# Side-chain swaps in a nanobody against a Streptomyces anti-anti-sigma factor

The target was an anti-anti-sigma factor from Streptomyces. The nanobody was modelled against a mostly helical surface, where leucines and isoleucines lie among polar side chains and loops. All structures and binding outcomes here are computed predictions, with no experiments behind them.

Target sequence: MTMYDAVTTGDDASREPEPKQRESGADDAPSPVSRERRDGTELLTLSGDLDLDVVEEIVPVLEAALAAQSGGLVIDLSGVTFADSSALNMLLRTHARTKLYLGGPLQPVVRRLFEITGIESVLNLHDSAAAALEAAGRARP

Starting nanobody: QLQLVESGGGLVQAGGSMRLSCAASRNTATDVVGWHRQAPGKQRELVAKIFLPIINYADSVKGRFTISRDNTKNTVYLQMNSLKVEDTAVYYCAAFIMSDDREYWGQGTQVTVSS

Numbering runs sequentially along each chain, without an antibody scheme. Each design was made from and compared with the reference, meaning the best design up to that point.

## CDR3 and CDR2 on the helical face

The first swap, F96Q, replaced a CDR3 phenylalanine that lay against target R112 and I116. The modelled interaction got far weaker, and the nanobody could not be placed reliably. Glutamine is flexible and polar, so it probably made a poor cover for I116 and the aliphatic part of R112. F96 stayed.

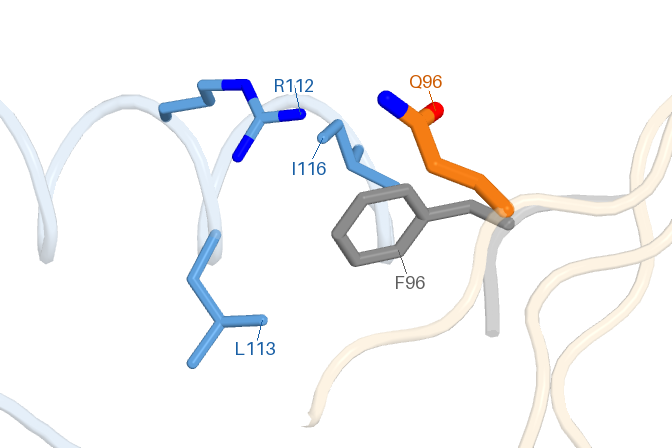
F96Q is overlaid on the reference pose, with the old side chain gray, the new one orange and target R112, L113 and I116 blue. Throughout, dashed lines are the polar contacts of just the one model drawn; a bond that most other predictions lack is treated as absent in the text.

In CDR2, I54V trimmed a residue that touched target G118, I119 and V122. This strengthened the modelled interaction and became the reference. In a shifted pose, V54 met target L92, I119 and V122, while binder F51 gained L92 and I119. The smaller side chain may have let the loop settle more fully onto this hydrophobic patch.

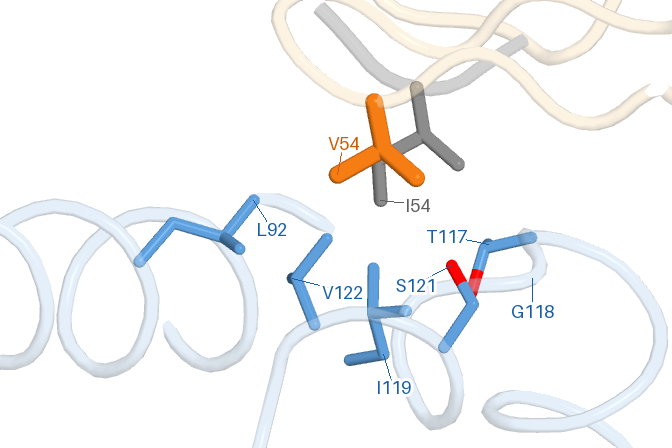
I54V is shown with target L92, G118, I119 and V122.

L52F+M98F introduced two rings. Binder L52 in CDR2 had only grazed target N89, and M98 in CDR3 had rested on target S85 and L113. The modelled interaction got stronger, and both swaps were kept. F52 still only brushed N89, but F98 spread across target D84, S85, L88 and T117. Binder F96 gained target L113, while binder D101 lost its salt bridge to R112. The broad footprint of F98 is a plausible explanation, although neither swap was tested alone.

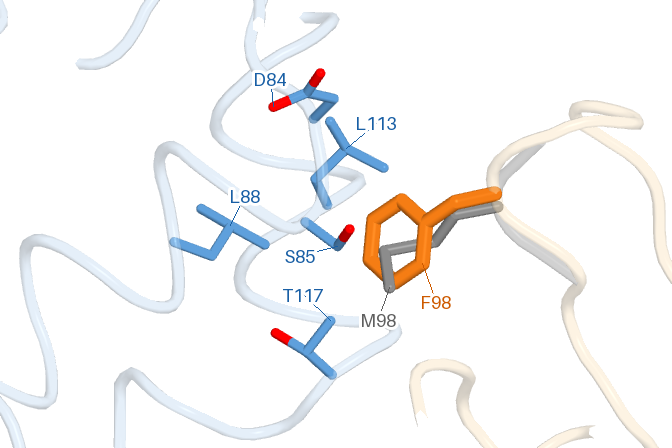
M98F is shown among target D84, S85, L88, L113 and T117.

F51L+V54I+F98L changed both loops. F51 had covered target L88, L92, T117 and I119, V54 had met L92, I119 and V122, and F98 had spanned D84, S85, L88 and T117. The result was a much weaker modelled interaction with no dependable pose, so the reference stood. All three replacements were hydrophobic, which suggests that shape mattered as well as greasiness, though the blame cannot be divided.

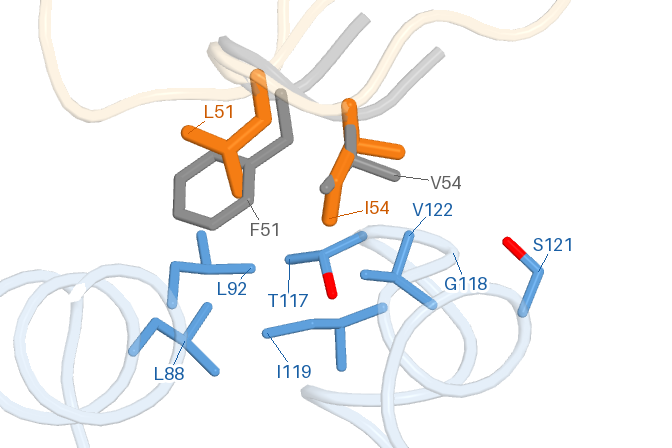
V54I and F51L appear with target L88, L92, T117, I119 and V122.

F96Y added a hydroxyl to the ring lying on target L113 and I116. The modelled interaction was essentially unchanged, and F96 was retained. Tyrosine made the same contacts. Set beside the glutamine result, this suggests that the aromatic ring was the useful feature.

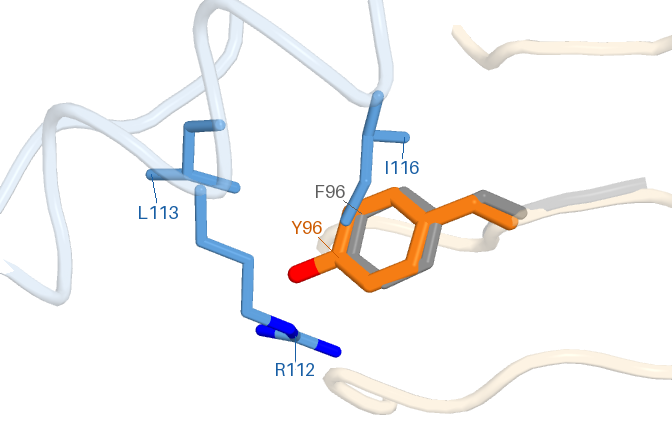
F96Y is shown beside target R112, L113 and I116.

## Around target L92, I119 and V122

F51Q put an amide in place of the CDR2 ring over target L88, L92, T117 and I119. The modelled interaction weakened sharply, no trustworthy pose emerged, and the swap was dropped. As a lone change, it showed how much the prediction depended on F51, presumably because a polar group is costly to bury among these mostly nonpolar residues.

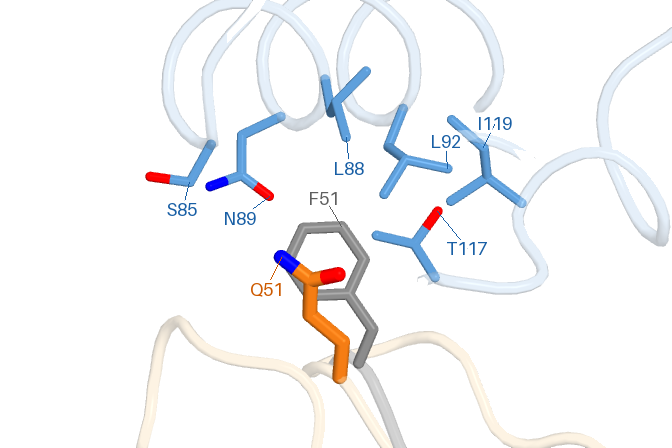
F51Q is laid onto the reference pose near target L88, L92, T117 and I119.

V32I+V54L enlarged two valines, one in CDR1 against target I116 and T117, the other in CDR2 against L92, I119 and V122. The modelled interaction became far weaker, so both valines stayed. The new side chains kept those partners, and I32 even reached target Y4. However, the pose moved: binder N56 lost target G118 and its hydrogen bond to S121, and binder F96 lost L113. Extra bulk at either position may have nudged the rest of the interface out of register.

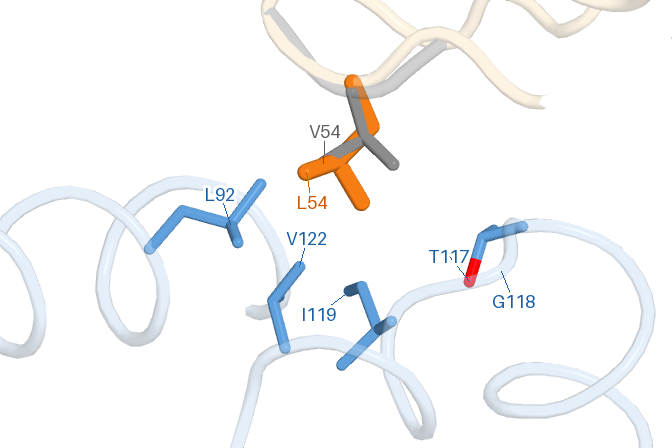
V54L is shown near target L92, I119 and V122, with the reference nanobody laid onto the new pose.

Next came V54L+N56V+F98M. V54 had sat on target L92, I119 and V122, N56 had touched G118 and hydrogen-bonded to S121, and F98 had covered the patch around S85 and L88. This design was set aside with a much weaker modelled interaction. L54 traded target L92 for G118, V56 could not supply the hydrogen bond, and M98 held only S85. Binder F96 and D101 regained their contacts with target R112, which apparently did not make up for those losses.

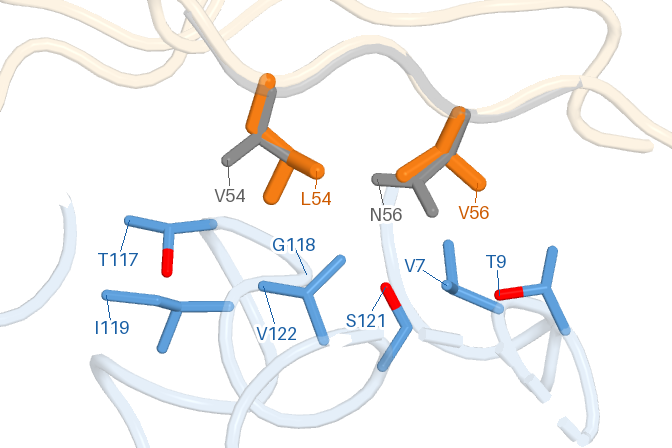
V54L and N56V are shown near target G118, I119, S121 and V122, with the reference nanobody fitted to the new pose.

## Loop positions at the rim

T28V+P53T+S99A made one swap in each CDR. T28 and S99 had no lasting contact with the target, and P53 only skimmed target L92. The modelled interaction grew stronger, and all three were carried forward. None of the new side chains engaged the target consistently, but the pose shifted. Binder T30 gained a backbone hydrogen bond to target S85, and binder F52 settled against N89 and L92. The effect was probably indirect, perhaps because removing proline let CDR2 adopt a different shape, but the swaps were not separated.

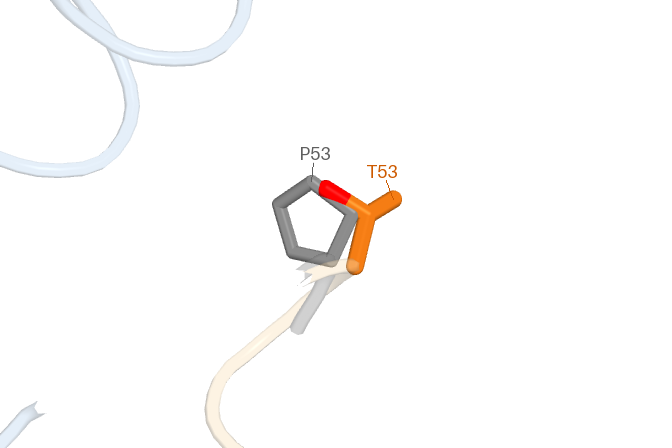
P53T is shown with the earlier nanobody laid onto the new pose and no target residue near enough to draw.

T53V+A99S revisited two of those positions, both clear of the target. The modelled interaction held about level, and the reference kept T53 and A99. The replacements also stayed out of regular contact, so neither the threonine hydroxyl nor the alanine seemed essential.

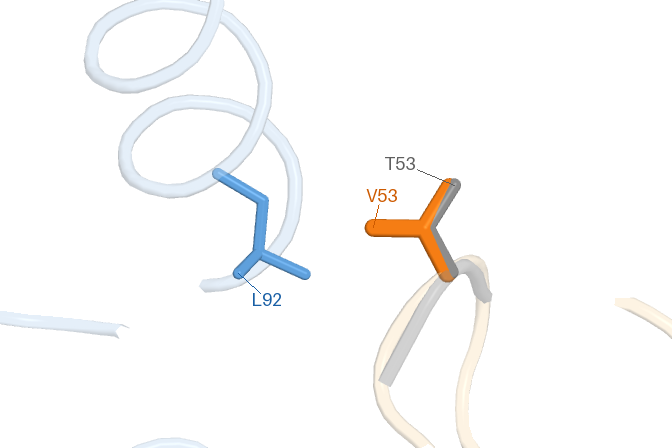
T53V is shown with target L92.

## Across the centre to the target's N-terminus

F51N+E103F replaced the CDR2 ring, by then touching target S85, L88, L92, T117 and I119, along with a CDR3 glutamate lying against target Y4. The modelled interaction was far weaker, without a credible pose, and neither swap was kept. Given F51Q, a small polar residue at binder position 51 was the likelier cause.

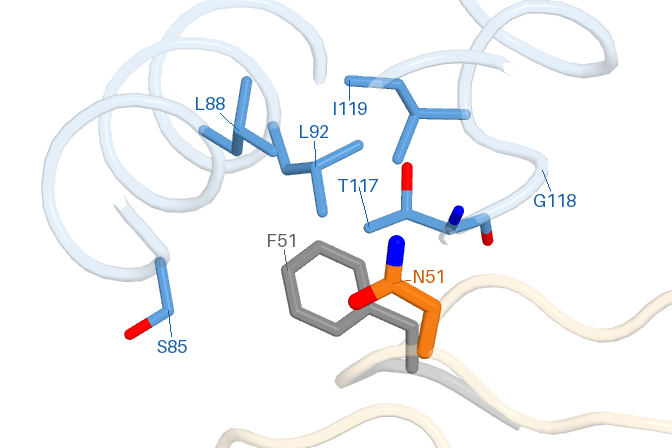
F51N is overlaid on the reference pose among target S85, L88, L92, T117 and I119.

K49E reversed the charge of a CDR2 lysine that hydrogen-bonded to the backbone of target E115 and I116. That greatly weakened the modelled interaction and left the pose uncertain, so K49 remained. Lysine can donate hydrogen bonds to backbone carbonyls near a helix end. Glutamate normally cannot, and it may also have been repelled by target E115.

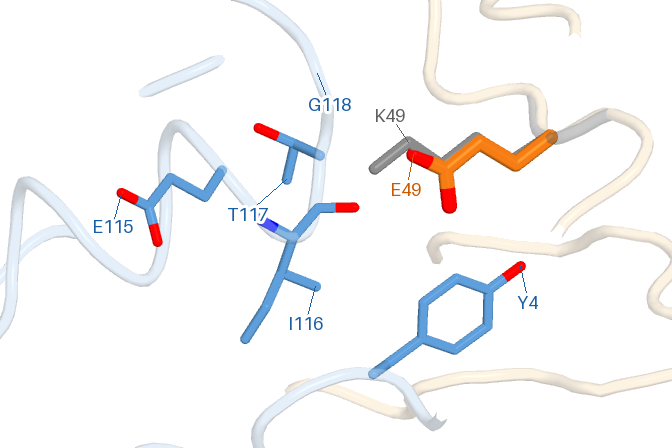
K49E is laid onto the reference pose beside target E115, I116, T117 and G118.

In G34K+F98Y+D101T, the CDR1 glycine had lightly brushed target Y4, F98 had covered target D84, S85, L88, L113 and T117, and D101 had no regular partner. The modelled interaction came out much weaker, and the design was dropped. Y98 hydrogen-bonded to the backbone of target A83 but left T117, while K34 and T101 made no persistent contact. In the shifted pose, binder T30 lost its bond to S85 and binder F51 lost L92. Either the added hydroxyl or the bulky lysine could have displaced the nanobody.

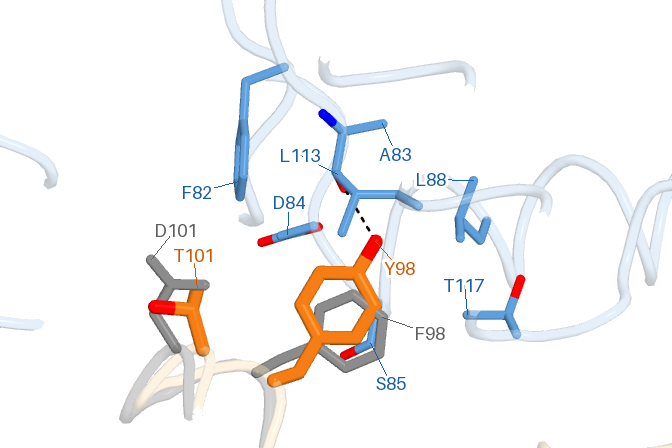
F98Y and D101T are shown with target A83, D84, S85, L88, L113 and T117.

E103F was then made alone, replacing the glutamate next to target Y4. The modelled interaction stayed about as strong, and E103 was retained. The pose shifted, with the new ring meeting target I116 instead. This tolerance pointed to F51N as the main problem in the earlier pair.

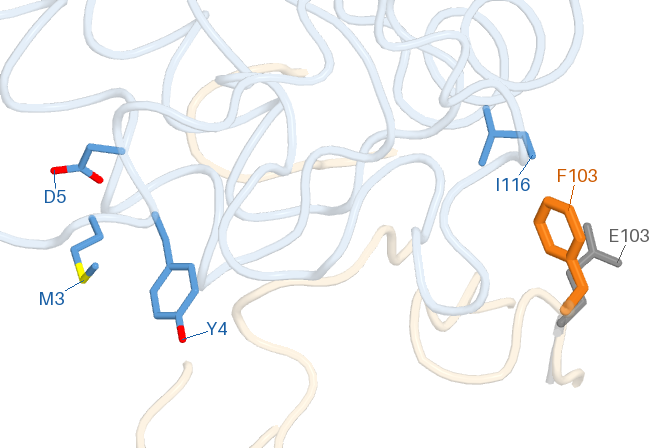
E103F is shown with target M3, Y4, D5 and I116.

V32H+F96I+E103I altered residues with overlapping partners: V32 had touched target Y4, I116 and T117, F96 had touched L113 and I116, and E103 had touched Y4. A far weaker modelled interaction left the reference in place. No reliable pose was available to explain it, but a larger, polar residue at binder position 32 and the missing ring at 96 could each have spoiled the fit around target I116.

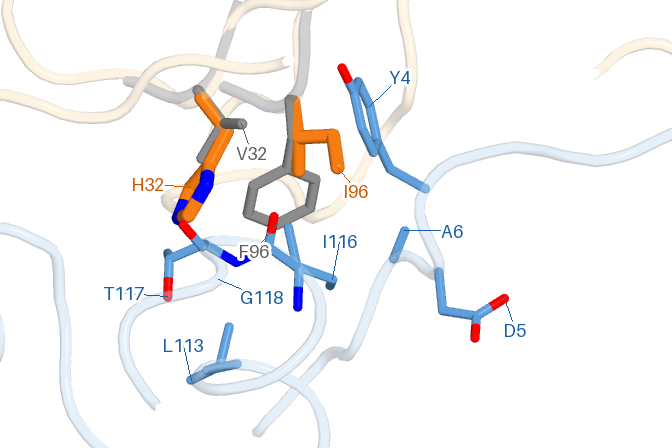
F96I and V32H are overlaid on the reference pose near target Y4, L113, I116 and T117.

## Backbone hydrogen bonds and the CDR2 tip

K49V+F52S exchanged the lysine bonded to the backbone of target E115 and I116, and the ring resting on target S85, N89 and L92. The modelled interaction got much weaker, and both swaps were discarded. V49 fell out of contact, although S52 hydrogen-bonded to N89. As the pose moved, binder V32, F51 and V54 lost target I116, L92 and I119, respectively. Losing the lysine's anchoring bonds would fit the K49E result, but the missing ring may also have contributed.

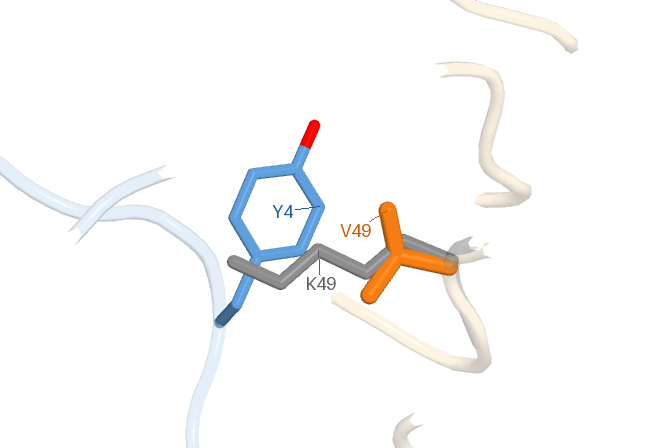
K49V is shown with target Y4, with the reference nanobody laid onto the new pose.

T30G+T53P put glycine at the CDR1 position that made a backbone hydrogen bond to target S85, and restored proline where T53 had stood clear of the target. The modelled interaction weakened, so the reference was kept. The pose shifted and the hydrogen bond disappeared. P53 grazed target L92, binder F51 lost S85, and binder F52 lost N89 and L92. F52 had gained those same contacts in the design that removed proline, which supports a role for CDR2 shape, although a more flexible G30 could also have mattered.

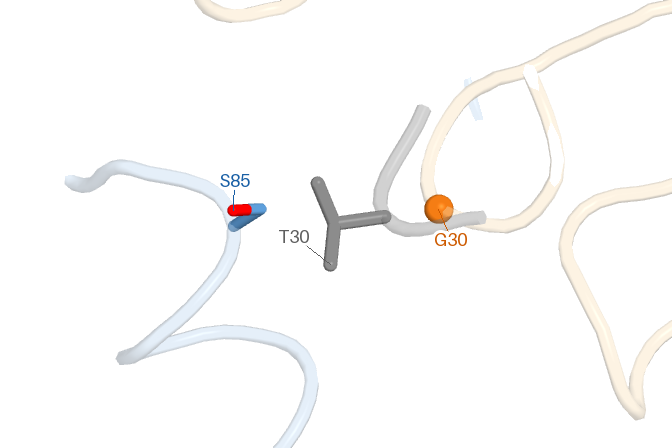
T30G is shown beside target S85.

## The whole interface

The best design carried T28V+L52F+P53T+I54V+M98F+S99A. Its modelled interaction was far stronger than that of the starting nanobody, and its interface was predicted with confidence.

Final nanobody: QLQLVESGGGLVQAGGSMRLSCAASRNVATDVVGWHRQAPGKQRELVAKIFFTVINYADSVKGRFTISRDNTKNTVYLQMNSLKVEDTAVYYCAAFIFADDREYWGQGTQVTVSS

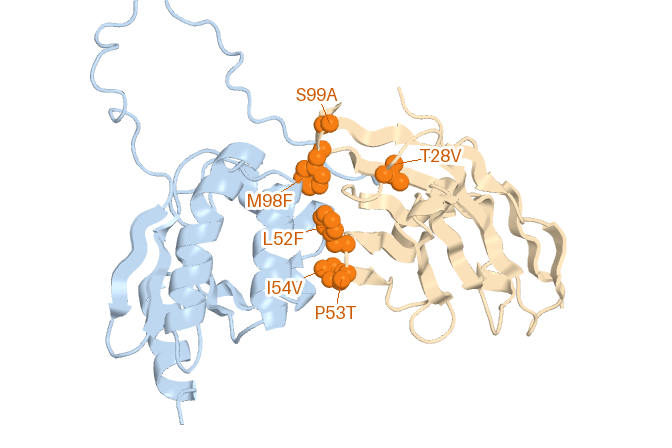
The final complex is shown with the target pale blue, the nanobody pale orange and the side chains that differ from the start as orange spheres.

Against this target, the predictions favored aromatic rings over the helices: binder F51 on target L88, L92 and I119, phenylalanine or tyrosine at binder 96 on L113 and I116, and binder F52 and F98, which arrived together, around target S85. Beside these they favored compact valines at binder 32 and 54, with the cleaner evidence at 54. The preferred polar contacts were binder K49 to the backbone of target E115 and I116 and, less certainly, binder N56 to S121 and T30 to S85. Binder positions 99 and 103 tolerated the swaps tried, and threonine or valine suited 53.

The predictions argued most clearly against amide side chains at binder 51 or 96 and a negative charge at 49. Combined swaps also cautioned against extra bulk at 32, 34 or 54, replacing F98, and proline at 53. An added hydrogen bond or salt bridge did not rescue designs that lost contacts elsewhere, so the priority they suggest is to keep the rings seated and K49 anchored.